# Shaping a minibinder against a putative transposase

Our target is a putative transposase from Bacillota.

Target sequence: MCQALDIPRSTYYESLTKTESNRDRENREYTDKIRHIHEESKKRYGAPKIHKALEKQGYSISLKRVQRLMRKAGIKSITVKKFRPTASK

Starting minibinder sequence: DDDDDDDDDEHDFLAQTVEELLEMVEEEGLGDDQREYYEELKEAFEEPAGEPSPEAIEALKRLIEALEKLLS

Every structure and binding change we discuss comes from a computer model's assessment of predicted interfaces, and none is measured.

## Step 1: Met24 to Lys

We begin with Met24 to Lys, and the binder is likely much looser than the starting design, which stays as our running best. The methionine, in the binder's first helix, rests against the target's Pro48 and Lys52. With lysine there, no reliable bound arrangement emerges. Plausibly, a positive charge is unwelcome beside a target lysine, where an uncharged chain could lie comfortably.

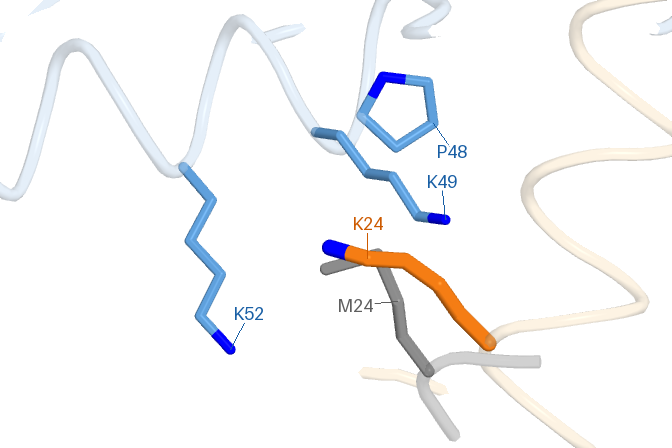
Binder Met24 to Lys, laid onto the earlier pose near target Pro48, Lys49 and Lys52, with the old side chain gray, the new one orange and target residues blue. The close-ups each come from a single predicted structure, whose polar contacts are dashed; the text goes by what most predictions agree on, which may be fewer bonds.

## Step 2: Asp32 to Pro

Here we examine Asp32 to Pro. Binding is predicted to be enhanced, so we carry it forward. Neither residue holds a contact with the target from this binder loop. The binder does shift, and its Asp9 loses a salt bridge to target Lys76. Proline restricts the backbone and may steady the loop, but the contacts do not explain the gain.

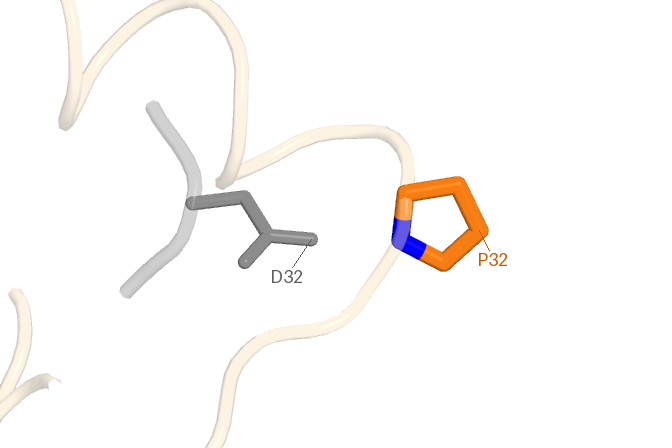
Binder Asp32 to Pro, with the old binder laid onto the new pose and no target residue close enough to draw.

## Step 3: Leu21 to Tyr

For binding, Leu21 to Tyr is predicted to be strongly detrimental. Leucine in the binder's first helix makes a nonpolar contact with target Pro48, whereas the tyrosine variant cannot be placed with confidence. We can infer that this spot has little room for a broad, rigid ring with a polar tip. We keep leucine.

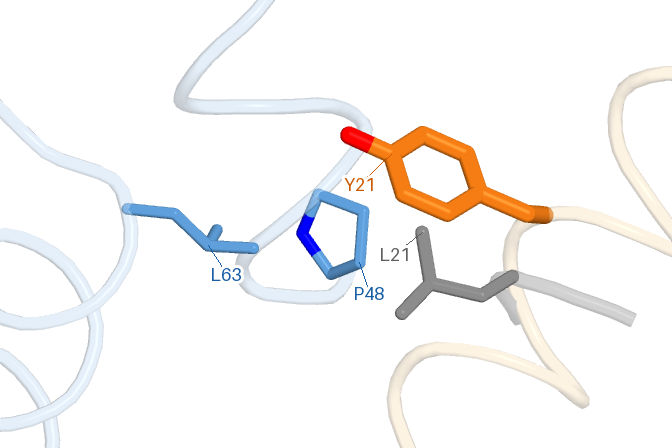
Binder Leu21 to Tyr, with target Pro48 and Leu63.

## Step 4: Asp9 to Thr

With Asp9 to Thr, the binder is likely on par with the running best. The aspartate, early in the first helix, now only grazes target Arg71, and threonine makes no lasting contact. So marginal an interaction seems to cost little when it goes. With nothing gained, we leave aspartate in place.

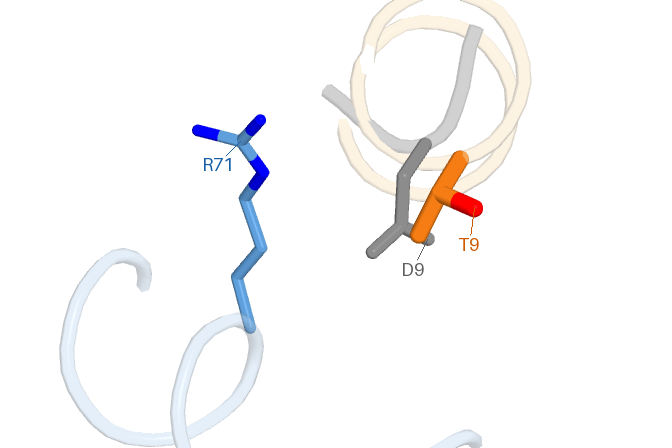
Binder Asp9 to Thr, with target Arg71.

## Step 5: Glu47 to Ala

Now consider Glu47 to Ala. Predicted binding is essentially unaffected. This position is in the binder's second helix, and neither side chain engages the target steadily. Notice that the salt bridge from binder Asp9 to target Lys76 returns without a clear benefit, suggesting that it matters little. The running best stands.

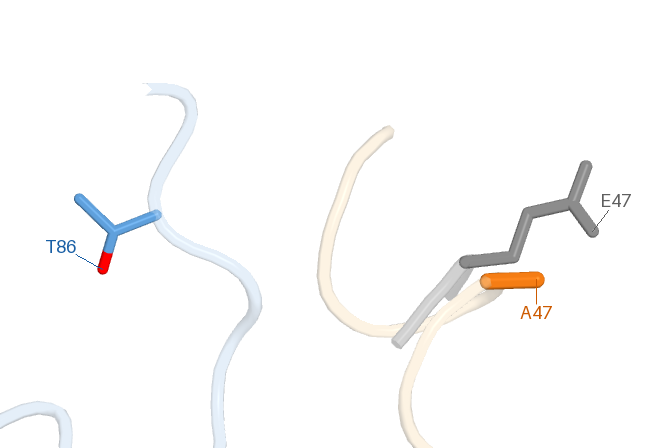
Binder Glu47 to Ala, with target Thr86.

## Step 6: Glu20 to Asp

For binding, Glu20 to Asp is computed to be highly detrimental. From the first helix, glutamate hydrogen-bonds to the backbone of target Gly46 and Lys49, and lies against both and against Pro48. Aspartate keeps only the Gly46 hydrogen bond and the Pro48 contact, though binder Thr17 gains some packing against target Gln67.

The charge is the same, so why the difference? Aspartate is one carbon shorter, and probably cannot reach both backbone sites where the target's loop turns into a helix. Glutamate stays.

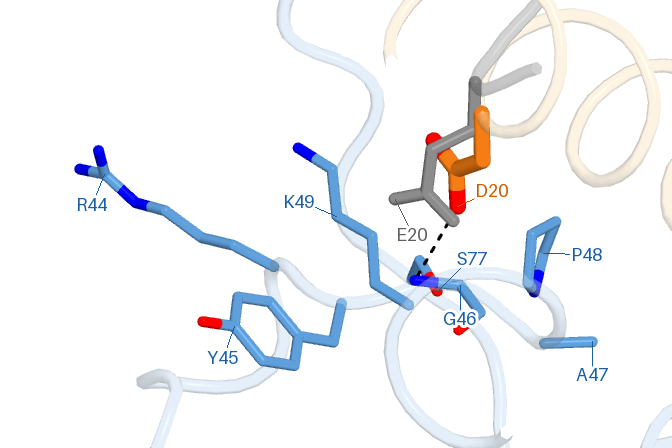
Binder Glu20 to Asp, with target residues including Gly46, Pro48 and Lys49.

## Step 7: Glu46 to Asn

Glu46 to Asn likely leaves the binder about as tight as the running best. Glutamate in the second helix has no stable partner, while asparagine brushes target Phe83 and Pro85. Elsewhere, binder Asp9 pairs with target Lys76, binder Thr17 meets target Gln67, and binder Ala49 meets target Arg84. A longer set of contacts need not mean better predicted binding, and we set this substitution aside.

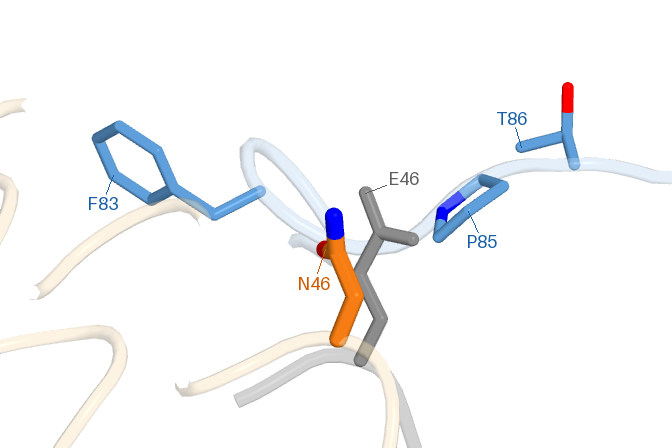
Binder Glu46 to Asn, with target Phe83, Pro85 and Thr86.

## Step 8: Glu10 to His

Next we examine Glu10 to His. Binding is expected to be greatly diminished. The glutamate, in the first helix, lies along target Arg71 and forms a salt bridge with it. With histidine, the model finds no convincing complex. Histidine is mostly neutral and cannot replace that charge pairing, which may help anchor this end of the helix. We retain glutamate.

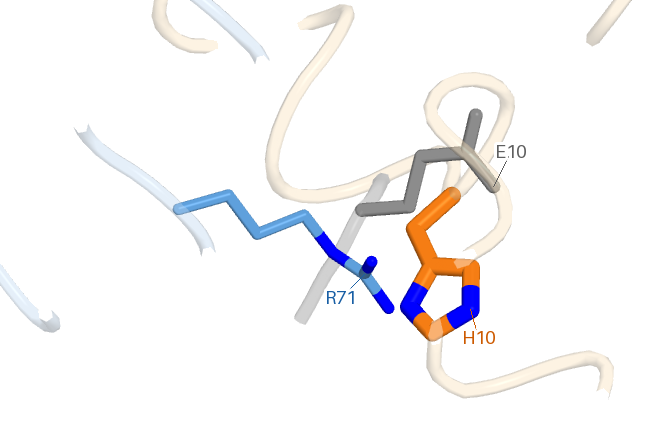
Binder Glu10 to His, with target Arg71.

## Step 9: Thr17 to Asn

For binding, Thr17 to Asn is predicted to be beneficial, and it joins Pro32 in the running best. Both residues, midway along the first helix, sit against target Pro48 and hydrogen-bond to target Gln67. The partners are unchanged, so they alone cannot account for the result. Perhaps asparagine's amide, which can both donate and accept hydrogen bonds, meets the glutamine at a better distance or angle.

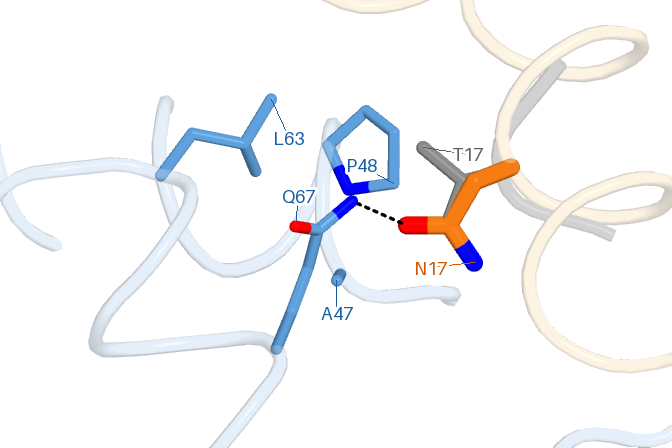
Binder Thr17 to Asn, with target Ala47, Pro48, Leu63 and Gln67.

## Step 10: Pro54 to Arg

With Pro54 to Arg, the binder is likely comparable to the running best. The position belongs to the third helix and makes no persistent target contact with either residue. Even this large change in size and charge appears to be tolerated away from the interface. We stay with proline.

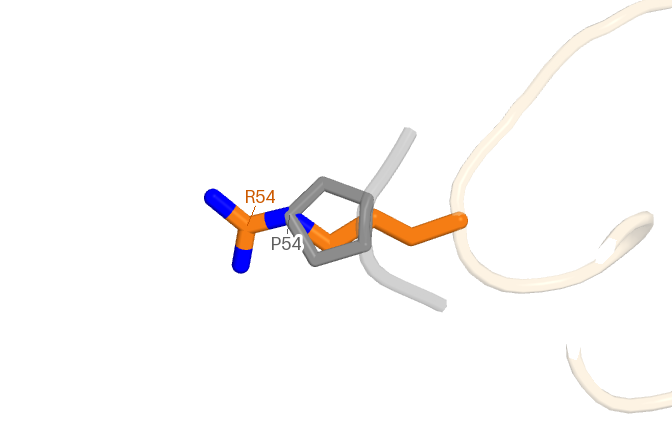
Binder Pro54 to Arg, with no target residue close enough to draw.

## Step 11: Glu19 to Arg

Here the substitution is Glu19 to Arg. Binding is predicted to be diminished. Glutamate in the first helix leans on target Phe83; arginine loses that contact, and the binder moves. Binder Glu27 gains a salt bridge to target Lys52, but binder Gln16 loses its hydrogen bond to the backbone of target Ser77. Binder Met24 also leaves target Lys49, and binder Glu65 loses its salt bridge to target Lys64.

Glutamate may help position the helix beside a target loop that carries the positive Lys82 and Arg84. We keep it.

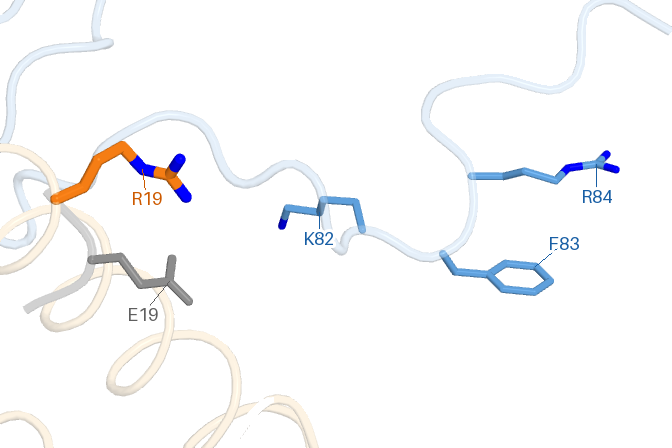
Binder Glu19 to Arg, with target Lys82, Phe83 and Arg84.

## Step 12: Leu21 to Met

For binding, Leu21 to Met is modelled as neutral. Methionine preserves the contact with target Pro48 and also reaches target Leu63, while binder Glu19 slips off target Phe83. Compare this with tyrosine: the site seems to accept a flexible nonpolar chain far more readily than that bulky ring. Leucine remains in the running best.

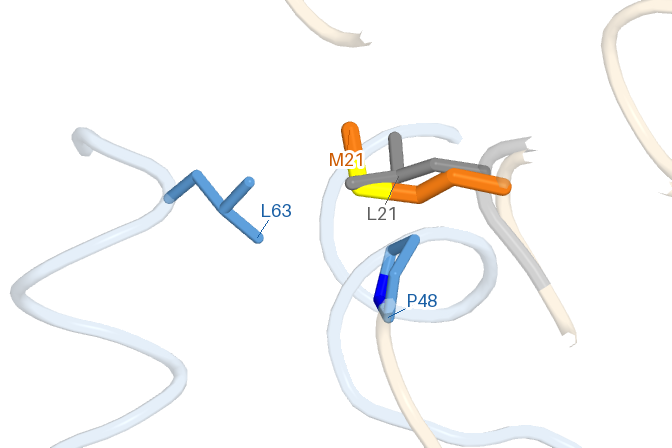
Binder Leu21 to Met, with target Pro48 and Leu63.

## Step 13: Asp7 to Met

With Asp7 to Met, the binder is likely tighter than the running best, so we adopt it alongside Asn17 and Pro32. Neither residue keeps in touch with the target, and the contacts offer no explanation. One possibility is that methionine, which favors helices, steadies the start of the first helix while easing repulsion within a run of aspartates.

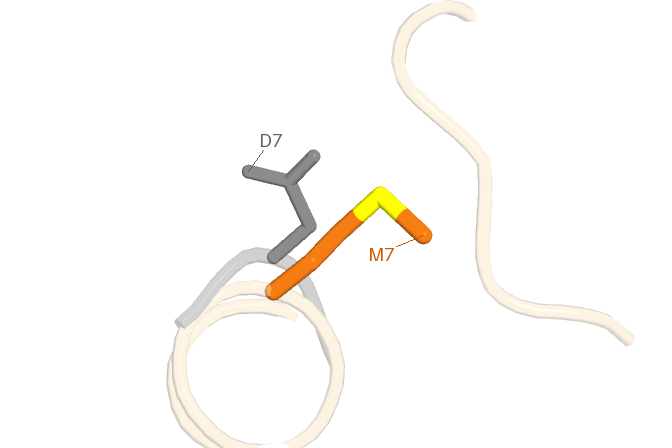
Binder Asp7 to Met, with no target residue close enough to draw.

## Step 14: Glu65 to Asp

We turn to Glu65 to Asp. Computed binding is largely unaffected. From the third helix, glutamate forms a salt bridge with target Lys64, which the shorter aspartate only just reaches. That pairing seems dispensable, perhaps because water competes well for charges at the edge of an interface. The running best keeps glutamate.

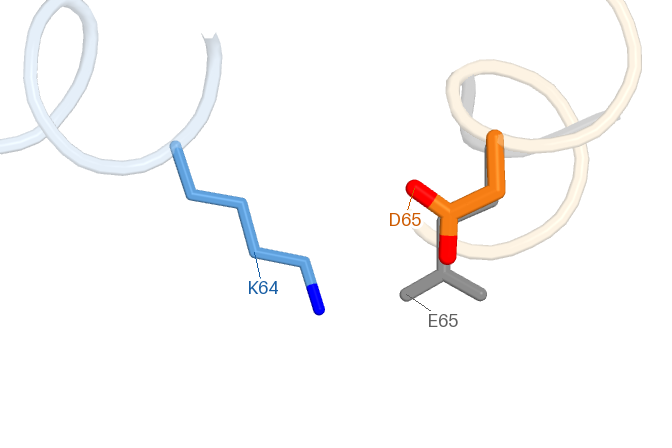
Binder Glu65 to Asp, with target Lys64.

## Step 15: Glu23 to Asp

For binding, Glu23 to Asp is expected to be neutral. Glutamate in the first helix forms salt bridges with target Lys49 and Lys82, and aspartate holds neither. Recall how costly the same shortening was at binder position 20. Flexible lysines may be more forgiving partners than backbone groups, since a nearby negative charge can still attract them. We do not take up the substitution.

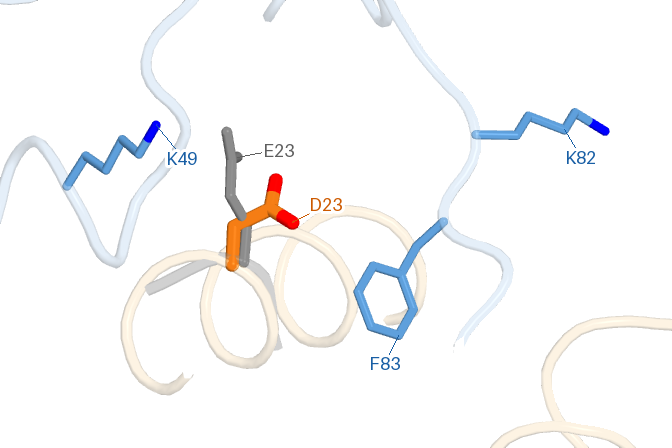
Binder Glu23 to Asp, with target Lys49, Lys82 and Phe83.

## Step 16: Met24 to Ile

With Met24 to Ile, the binder is likely looser than the running best. Methionine now spans target Pro48, Lys49 and Lys52, while isoleucine touches only Pro48. The binder shifts, and its Gln16 gains hydrogen bonds to target Ser77 and the Arg44 backbone, plus contact with Gly46, without making up the loss.

Taking lysine and isoleucine together, we infer that this position needs both reach and a lack of positive charge to lie along the stems of the target's lysines. Methionine stays.

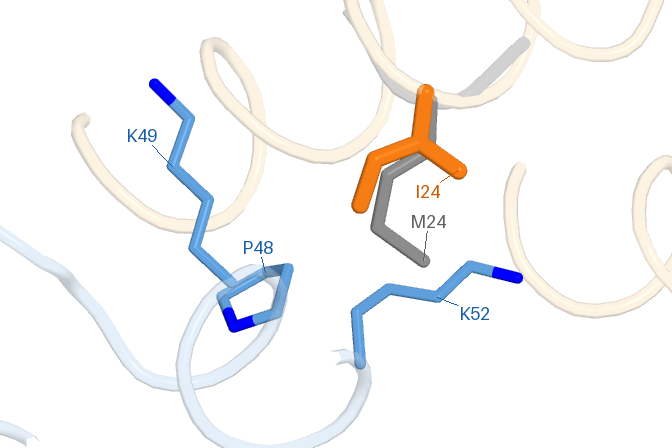
Binder Met24 to Ile, with the old binder laid onto the new pose near target Pro48, Lys49 and Lys52.

## Step 17: Glu19 to Ser

Now we examine Glu19 to Ser. Binding is predicted to be sharply diminished. In this running best, glutamate only skims target Phe83, and serine has no steady contact. Binder Asp12 gains a salt bridge to target Arg84, while binder Glu10 loses its packing against target Arg71.

These small changes hardly explain so large a drop. Serine and arginine both remove a negative charge, so attraction to the positively charged target may be the common thread. We keep glutamate.

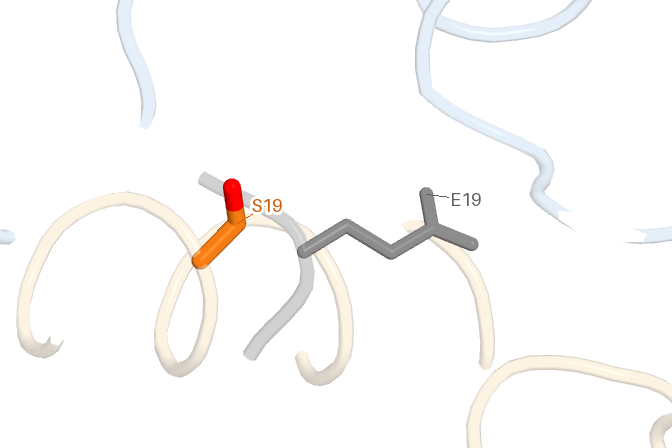
Binder Glu19 to Ser, with no target residue close enough to draw.

## Step 18: Glu28 to Arg

For binding, Glu28 to Arg is predicted to be detrimental, and we leave it out. Neither residue, late in the first helix, has a steady target partner. Yet the binder shifts, and its Gln16 makes the same new contacts with target Arg44, Gly46 and Ser77 that we saw with Ile24. Direct contacts do not explain the loss, though reversing a charge near target Lys52 could introduce repulsion.

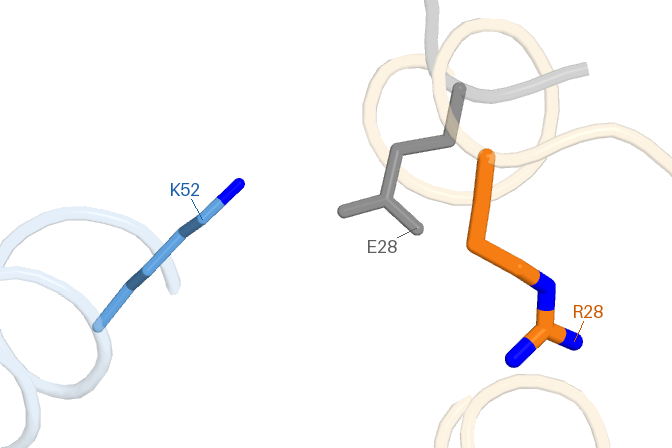
Binder Glu28 to Arg, with target Lys52.

## What this target wants from a binder

Our best design combines Asp7 to Met, Thr17 to Asn and Asp32 to Pro. It is predicted to bind far better than the start, with a confidently modelled interface.

Its sequence is: DDDDDDMDDEHDFLAQNVEELLEMVEEEGLGPDQREYYEELKEAFEEPAGEPSPEAIEALKRLIEALEKLLS

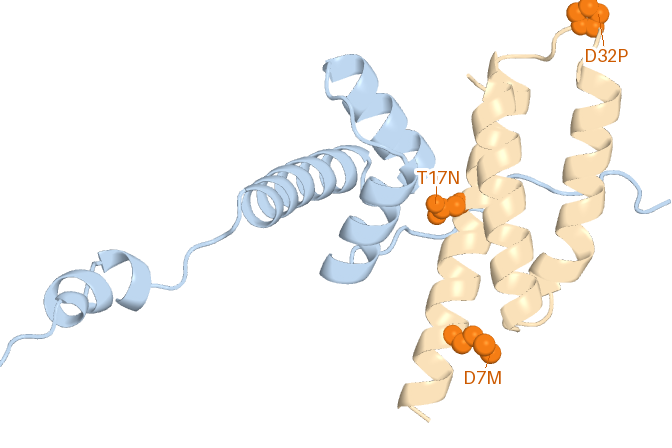
The whole final complex, with the target pale blue, the binder pale orange and the side chains that differ from the start shown as orange spheres.

The binder's first helix carries most of the interface. The predictions favor glutamate at position 10 to pair with target Arg71, asparagine at 17 to meet target Gln67, and glutamate at 20, long enough to reach the backbone of both target Gly46 and Lys49. Around target Pro48, they favor leucine or methionine at binder position 21 and methionine's long, uncharged chain at 24. Binder Phe13 lies against target Gln67, Met70 and Arg71, though we have not tested alternatives there.

The salt bridges from binder Glu23 and Glu65 look more negotiable. By contrast, the predictions favor keeping glutamate at 19 and 28, and having methionine at 7 and proline at 32, despite little or no direct contact.

What should we avoid? The predictions argue against histidine at binder position 10, a shorter acid at 20, tyrosine at 21, and isoleucine at 24. They also disfavor serine at 19, and positive charge at 19, 24 or 28, along the helix that meets this lysine- and arginine-rich target.